The target was an immunoglobulin V-set domain-containing protein from Sparus aurata.

Target sequence: LTALIHELFLPLGVGCEELSPDKNEESSLEDSTVTLSYTYSKQADSNDHFFWYQQYPGKPPEFLLYISGLNVTRPAESLKSDTKFSTKLSEEKRGVILQISSAAVTDSVVYYCAVSDFNSHDTENQIR

Starting nanobody, numbered sequentially like the target: EVQLVESGGGLVQAGGSLRLSCVASGITSELALMAWYRQPPGNERDWVATILFEDTKYADSVKGRFTVSRDNAKNTLYLQMNSLEPEDTATYYCWDHLLRIWGQGTLVTVSS

All structures and binding effects described here were computed rather than measured.

## Step 1: E30D+L52Y

E30D+L52Y was predicted to be damaging. In the starting nanobody, E30 in CDR1 rested against target F63, and L52 in CDR2 against target H49. The mutant could not be placed reliably on the target, so its contacts offered no explanation. Either the shorter acid or the bulkier aromatic could have been responsible, and the starting design remained the current lead.

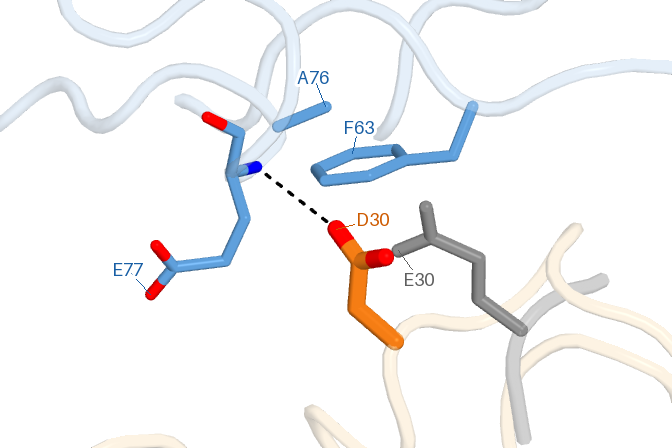
E30D near target F63, A76 and E77, with the old side chain in gray, the new one in orange and target residues in blue. These views use one predicted model apiece and draw its polar contacts as dashes; the discussion ignores those that don't recur across predictions.

## Step 2: R100K

R100K was predicted to be tolerated, with no gain. The CDR3 arginine had lain against target V14 and hydrogen-bonded to its backbone, whereas lysine only grazed target G13. Since losing that bond made little difference, it was probably a minor part of the interface. The mutation was not kept.

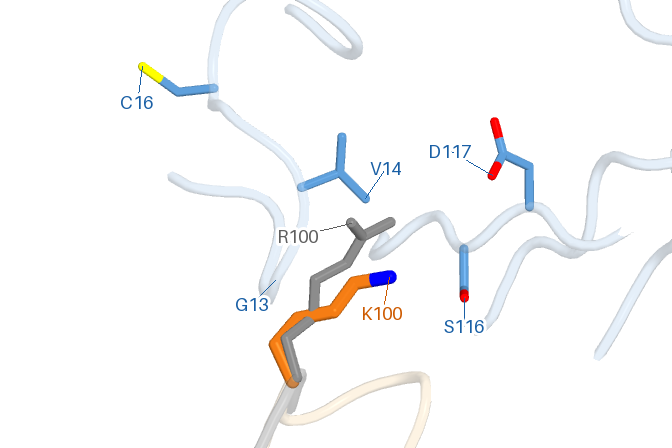
R100K near target G13, V14 and C16.

## Step 3: W95F

The prediction for W95F was also neutral. At the base of CDR3, both tryptophan and phenylalanine leaned on target I127. In this pose, the smaller ring apparently supplied enough hydrophobic surface for that aliphatic partner. It brought no benefit, however, and W95 stayed.

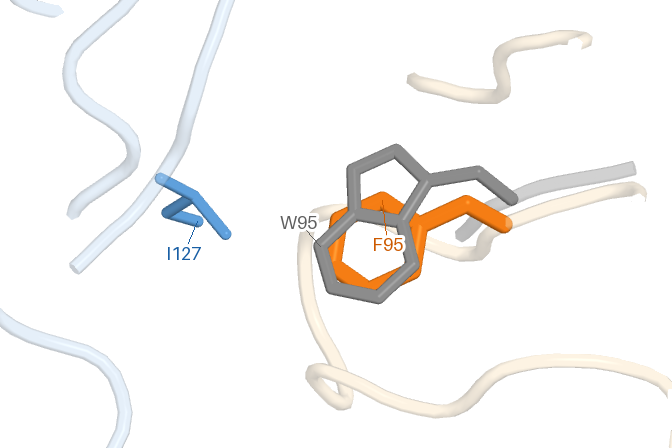
W95F beside target I127.

## Step 4: S29G+H97K

S29G+H97K was predicted to be advantageous and became the current lead. In CDR3, H97 had only skimmed target S116, D117 and I127, but K97 hydrogen-bonded to the backbone of target D117 and S120. A long, flexible side chain ending in an amine is well suited to reaching a loop's carbonyl oxygens. CDR1 position 29 stayed peripheral, trading a faint contact with target Y53 for one with E62.

The pose also shifted. Binder E30 gained a salt bridge to target R74, binder A32 met target F51, and framework W47 moved from target T123 to H121, while framework Y37 left target I127. The lysine's bonds were a plausible source of the gain, but glycine could also have helped by freeing the CDR1 backbone.

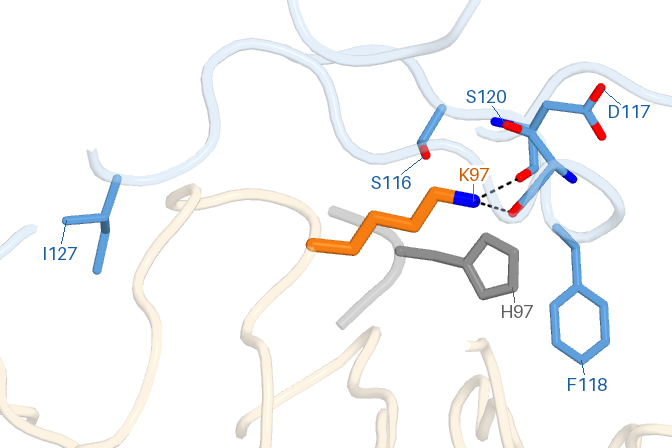
H97K among target S116, D117, F118, S120 and I127.

## Step 5: K57L

K57L was predicted to be severely damaging and was discarded. In the current lead, this CDR2 lysine lay against target F118 and hydrogen-bonded to target N119. Lysine can serve both neighbors, offering a nonpolar stem to the ring and a charged tip to the amide. Leucine lacks that reach and polarity, which may have mattered, although the mutant yielded no trustworthy pose to inspect.

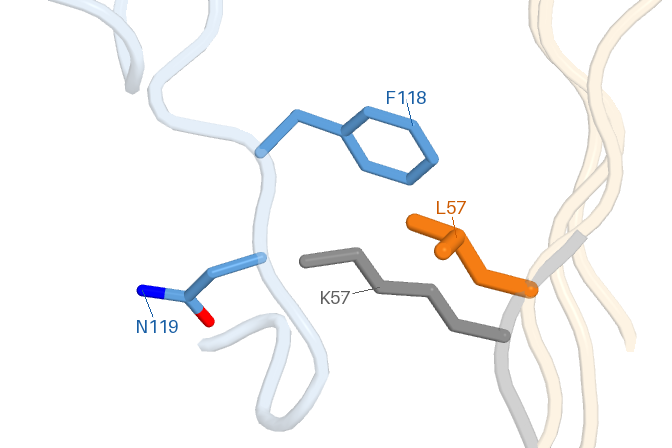
K57L next to target F118 and N119.

## Step 6: W95F

On the current lead, W95F was predicted to be damaging, so tryptophan was retained. Since the shift in pose, W95 had rested on target T123 rather than I127. Phenylalanine contacted target Q126 instead, suggesting that the larger ring was now needed to reach T123. A mutation that was harmless in one pose could thus carry a cost in another.

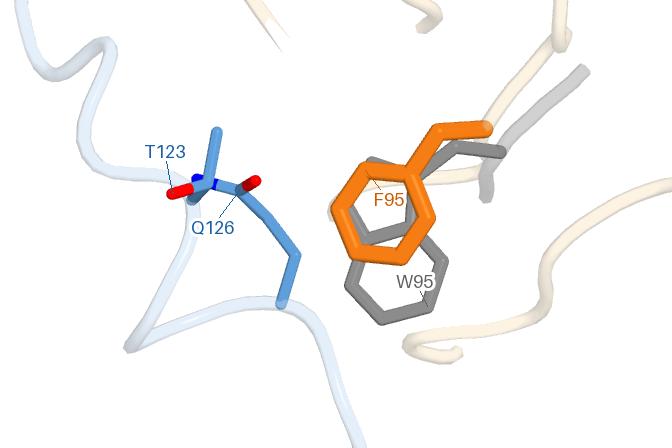
W95F with target T123 and Q126.

## Step 7: A32P

A32P was predicted to be advantageous and was carried forward. The CDR1 alanine had touched target F51, and proline extended that contact to target F63. Proline's compact ring fits well against aromatic faces, and its restricted backbone may also have steadied the loop. Elsewhere, binder E30 lost its salt bridge to target R74, while binder E54 no longer sat near the like charge of target E77, which could have offset that loss.

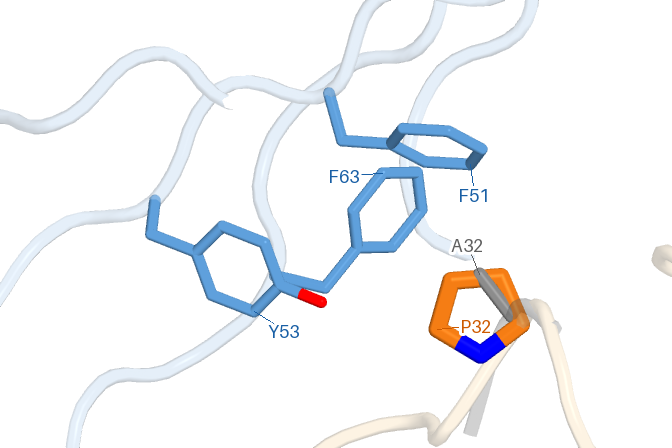
A32P beside target F51, Y53 and F63.

## Step 8: F53A+K57R

Severe damage was predicted for F53A+K57R, and the pair was dropped. In CDR2, F53 had nestled among target F63, Y66 and R74, whereas alanine only brushed R74. R57 stayed against target F118 but hydrogen-bonded to its backbone instead of to N119.

The pose moved, costing the bonds from binder T28 to target E62 and from binder K97 to target S120, along with binder W47's contact with target H121. New contacts from binder L33 and N72 did not compensate. Removing a well-surrounded aromatic ring was the likelier cause, though the arginine could not be cleared.

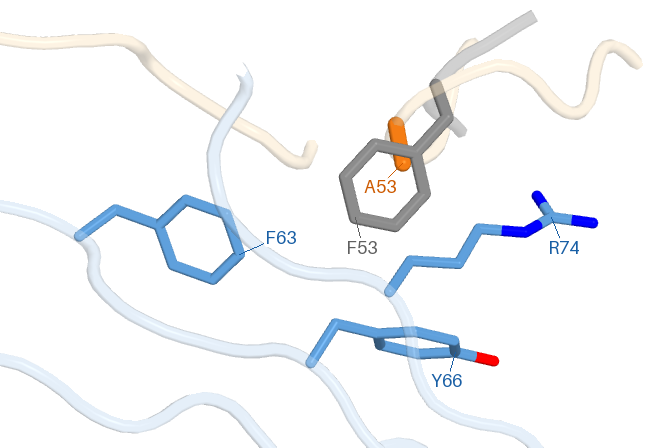
F53A facing target F63, Y66 and R74.

## Step 9: T28D

T28D was predicted to be tolerated. The CDR1 threonine had hydrogen-bonded to target E62, and aspartate replaced that bond with a close approach between negative charges. This would usually be unfavorable, but water may have screened the repulsion at the edge of the interface. With nothing gained, T28 remained.

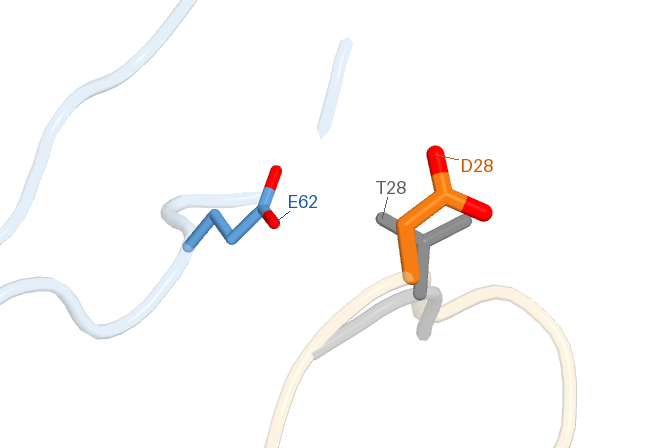
T28D near target E62.

## Step 10: L99P

L99P came out as damaging in the prediction and was not adopted. Neither residue at this CDR3 position touched the target consistently, so direct contacts did not explain the result. Binder L98 gained a contact with target A114, while binder T28 and K97 lost their hydrogen bonds to target E62 and S120. Proline restricts the backbone and removes its amide hydrogen, so it may have distorted a loop that positioned other side chains.

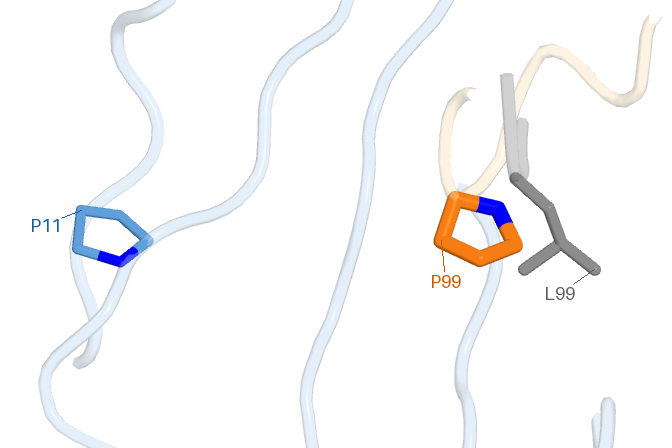
L99P with target P11.

## Step 11: I27M+F53Y

I27M+F53Y was predicted to be strongly damaging, leaving the current lead unchanged. In CDR1, I27 had just reached target P61, and methionine made no lasting contact. Y53 in the binder kept phenylalanine's partners, target F63, Y66 and R74, and binder K57 settled against target N119.

Such small changes did not account for so large a drop. The added hydroxyl may have been poorly accommodated, or methionine may have altered the shape of CDR1, but the pair could not distinguish these possibilities.

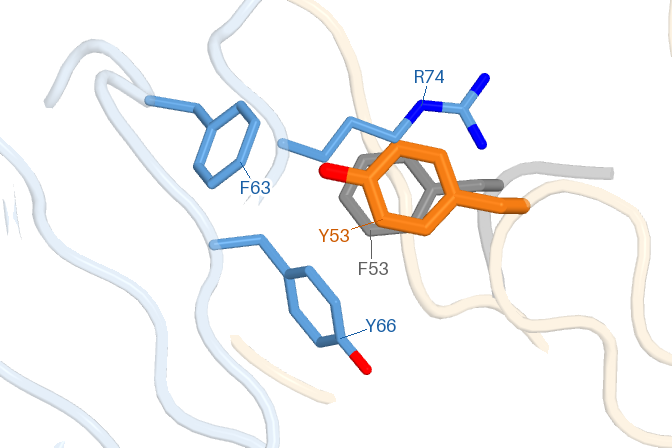
F53Y among target F63, Y66 and R74.

## Step 12: L98I

L98I was predicted to be advantageous and joined the current lead. Like leucine, isoleucine at this CDR3 position lay against target F51 and Y53, and the neighboring binder L99 now reached target Y53 too. Isoleucine has the same size as leucine but branches closer to the backbone. That shape probably seated the loop more snugly on the aromatic surface without sacrificing hydrophobicity.

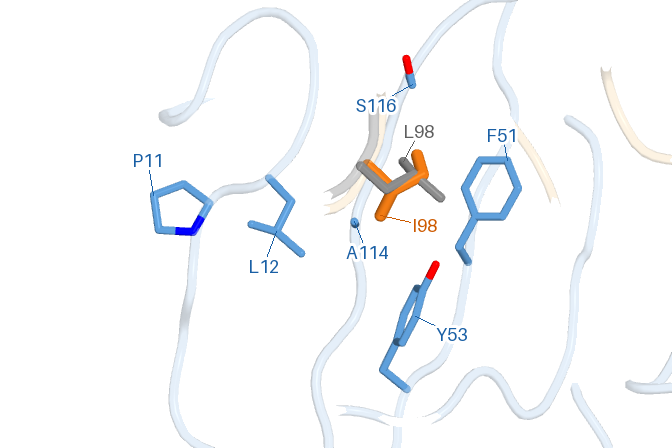
L98I with target F51, Y53, A114 and S116.

## Step 13: R100K

Applied to the current lead, R100K was again predicted to be tolerated. Arginine had lain against target G13 and hydrogen-bonded to its backbone, while lysine formed a salt bridge with target D122 instead. The new charge pair brought no net benefit, perhaps because it merely replaced one exposed polar interaction with another. R100 was kept.

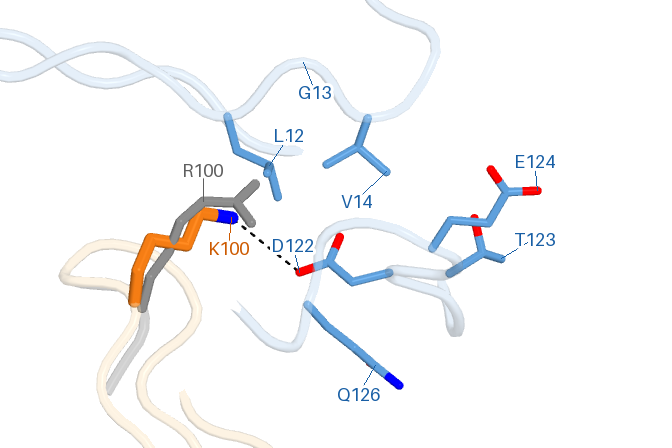
R100K with target G13, V14 and D122.

## Step 14: L33F

L33F was predicted to be damaging and was set aside. The CDR1 leucine had contacted target F51, and phenylalanine additionally reached target S116, D117 and F118. At the same time, binder K97 lost its hydrogen bond to the backbone of target D117. The larger ring seemingly crowded the space used by the lysine, so a wider footprint did not mean a better fit.

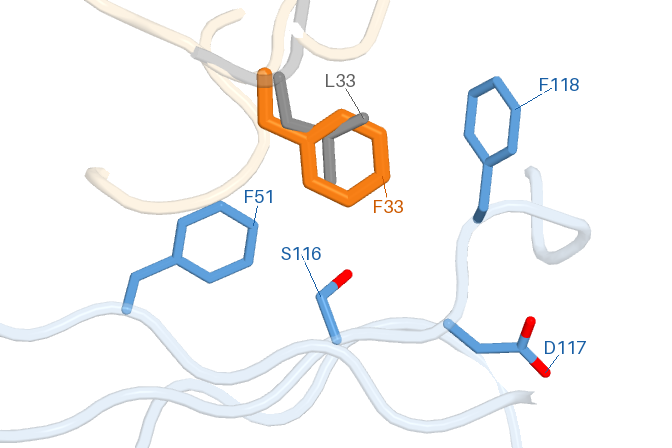
L33F against target F51, S116, D117 and F118.

## Step 15: P32L

For P32L, the predicted effect was severely damaging, and proline stayed. Leucine still touched target F51 and F63, but its surroundings suffered. Binder E30 and F53 both came away from target F63, and binder L99 left target Y53. A new backbone hydrogen bond between binder K97 and target S116 did not make up for this.

With proline ranking above both the smaller alanine and the larger leucine, this position appeared to favor a compact, rigid residue that let its neighbors approach the target.

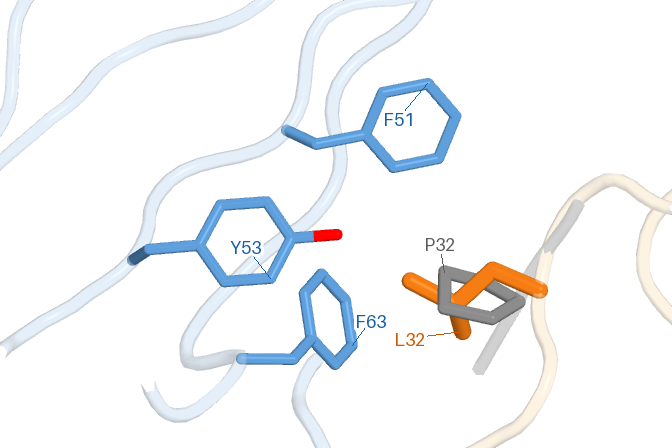
P32L beside target F51, Y53 and F63.

## Step 16: I27L+L52G

I27L+L52G was predicted to be highly damaging and was rejected. Position 27 went from glancing contacts with target P60 and P61 to firmer contact with P60. In CDR2, L52 had spanned target H49, F51 and F118, whereas glycine retained only a trace of contact with F118.

Binder E54 lost its salt bridge to target R74, binder E30 left target F63 to pair with R74, and binder L33 reached target F118. A cavity left by removing the leucine was the most plausible explanation, although L52G was never tested alone.

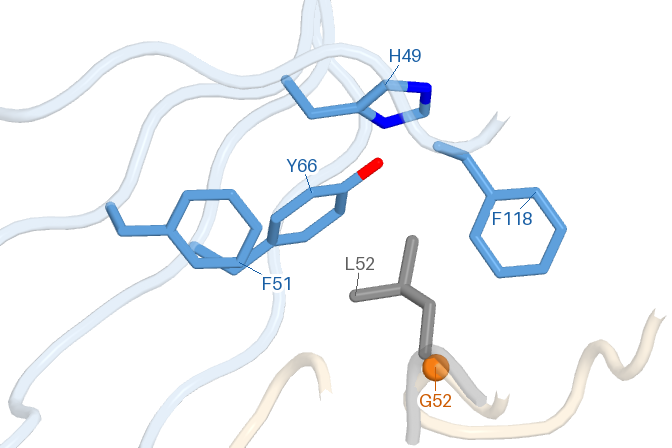
L52G facing target H49, F51, Y66 and F118.

## Step 17: T28D

T28D was once more predicted to be tolerated, without improvement, and was not kept. Threonine by now only grazed target E62, and aspartate had no stable partner. Binder W47 gained contact with target S120, while binder Y37, K57 and K97 lost hydrogen bonds to target H121, N119 and S120, respectively. Those particular bonds therefore seemed dispensable, and the bond to N119 alone was unlikely to explain the earlier cost of K57L.

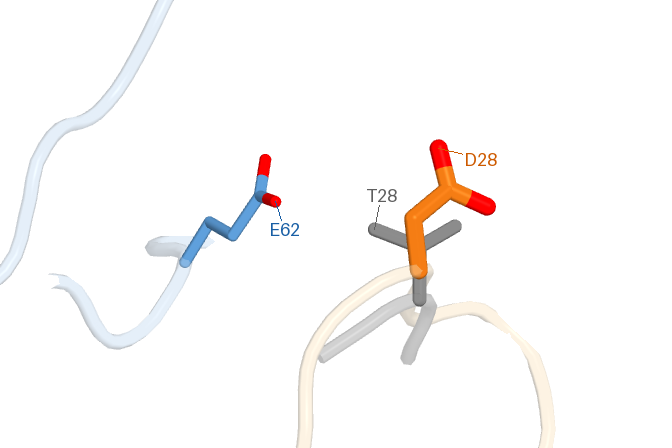
T28D with target E62.

## The resulting design

The best design was the lead from step 12, carrying S29G+A32P+H97K+L98I. It was predicted to be far better than the starting nanobody, and its interface was modelled with confidence.

Final sequence: EVQLVESGGGLVQAGGSLRLSCVASGITGELPLMAWYRQPPGNERDWVATILFEDTKYADSVKGRFTVSRDNAKNTLYLQMNSLEPEDTATYYCWDKILRIWGQGTLVTVSS

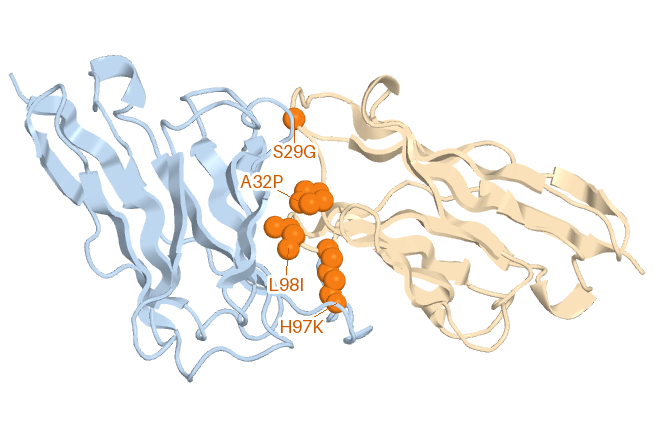
The final complex, with the target in pale blue, the nanobody in pale orange and the side chains that differ from the start as orange spheres.

## What the target wants

The predictions favored closely fitting nonpolar side chains over the target's aromatic strand residues. Binder P32 covered target F51 and F63, and binder I98 covered target F51 and Y53, supported by L33 and L99. In CDR2, L52 bridged target H49, F51 and F118, while F53 sat among target F63, Y66 and R74, with binder E54 pairing with that arginine. The case for keeping L52 and F53 rested on their contacts and on paired mutations only.

Along the target loop from D117 to T123, the predictions favored long, charged side chains and a large aromatic ring. Binder K97, introduced together with G29, bonded to the loop's backbone and formed a salt bridge with target D117. Binder K57 lay against target F118, and binder W95 against target T123. Binder positions 28 and 100 were more forgiving, accepting aspartate and lysine, respectively, without gain.

The predictions argued against extra bulk at binder positions 32 and 33, leucine at 57, proline at 99 and a smaller ring at 95 in the final pose. More tentatively, they disfavored stripping the side chains from 52 or 53. Overall, they favored mutations that improved the fit while leaving neighboring residues well seated on the target.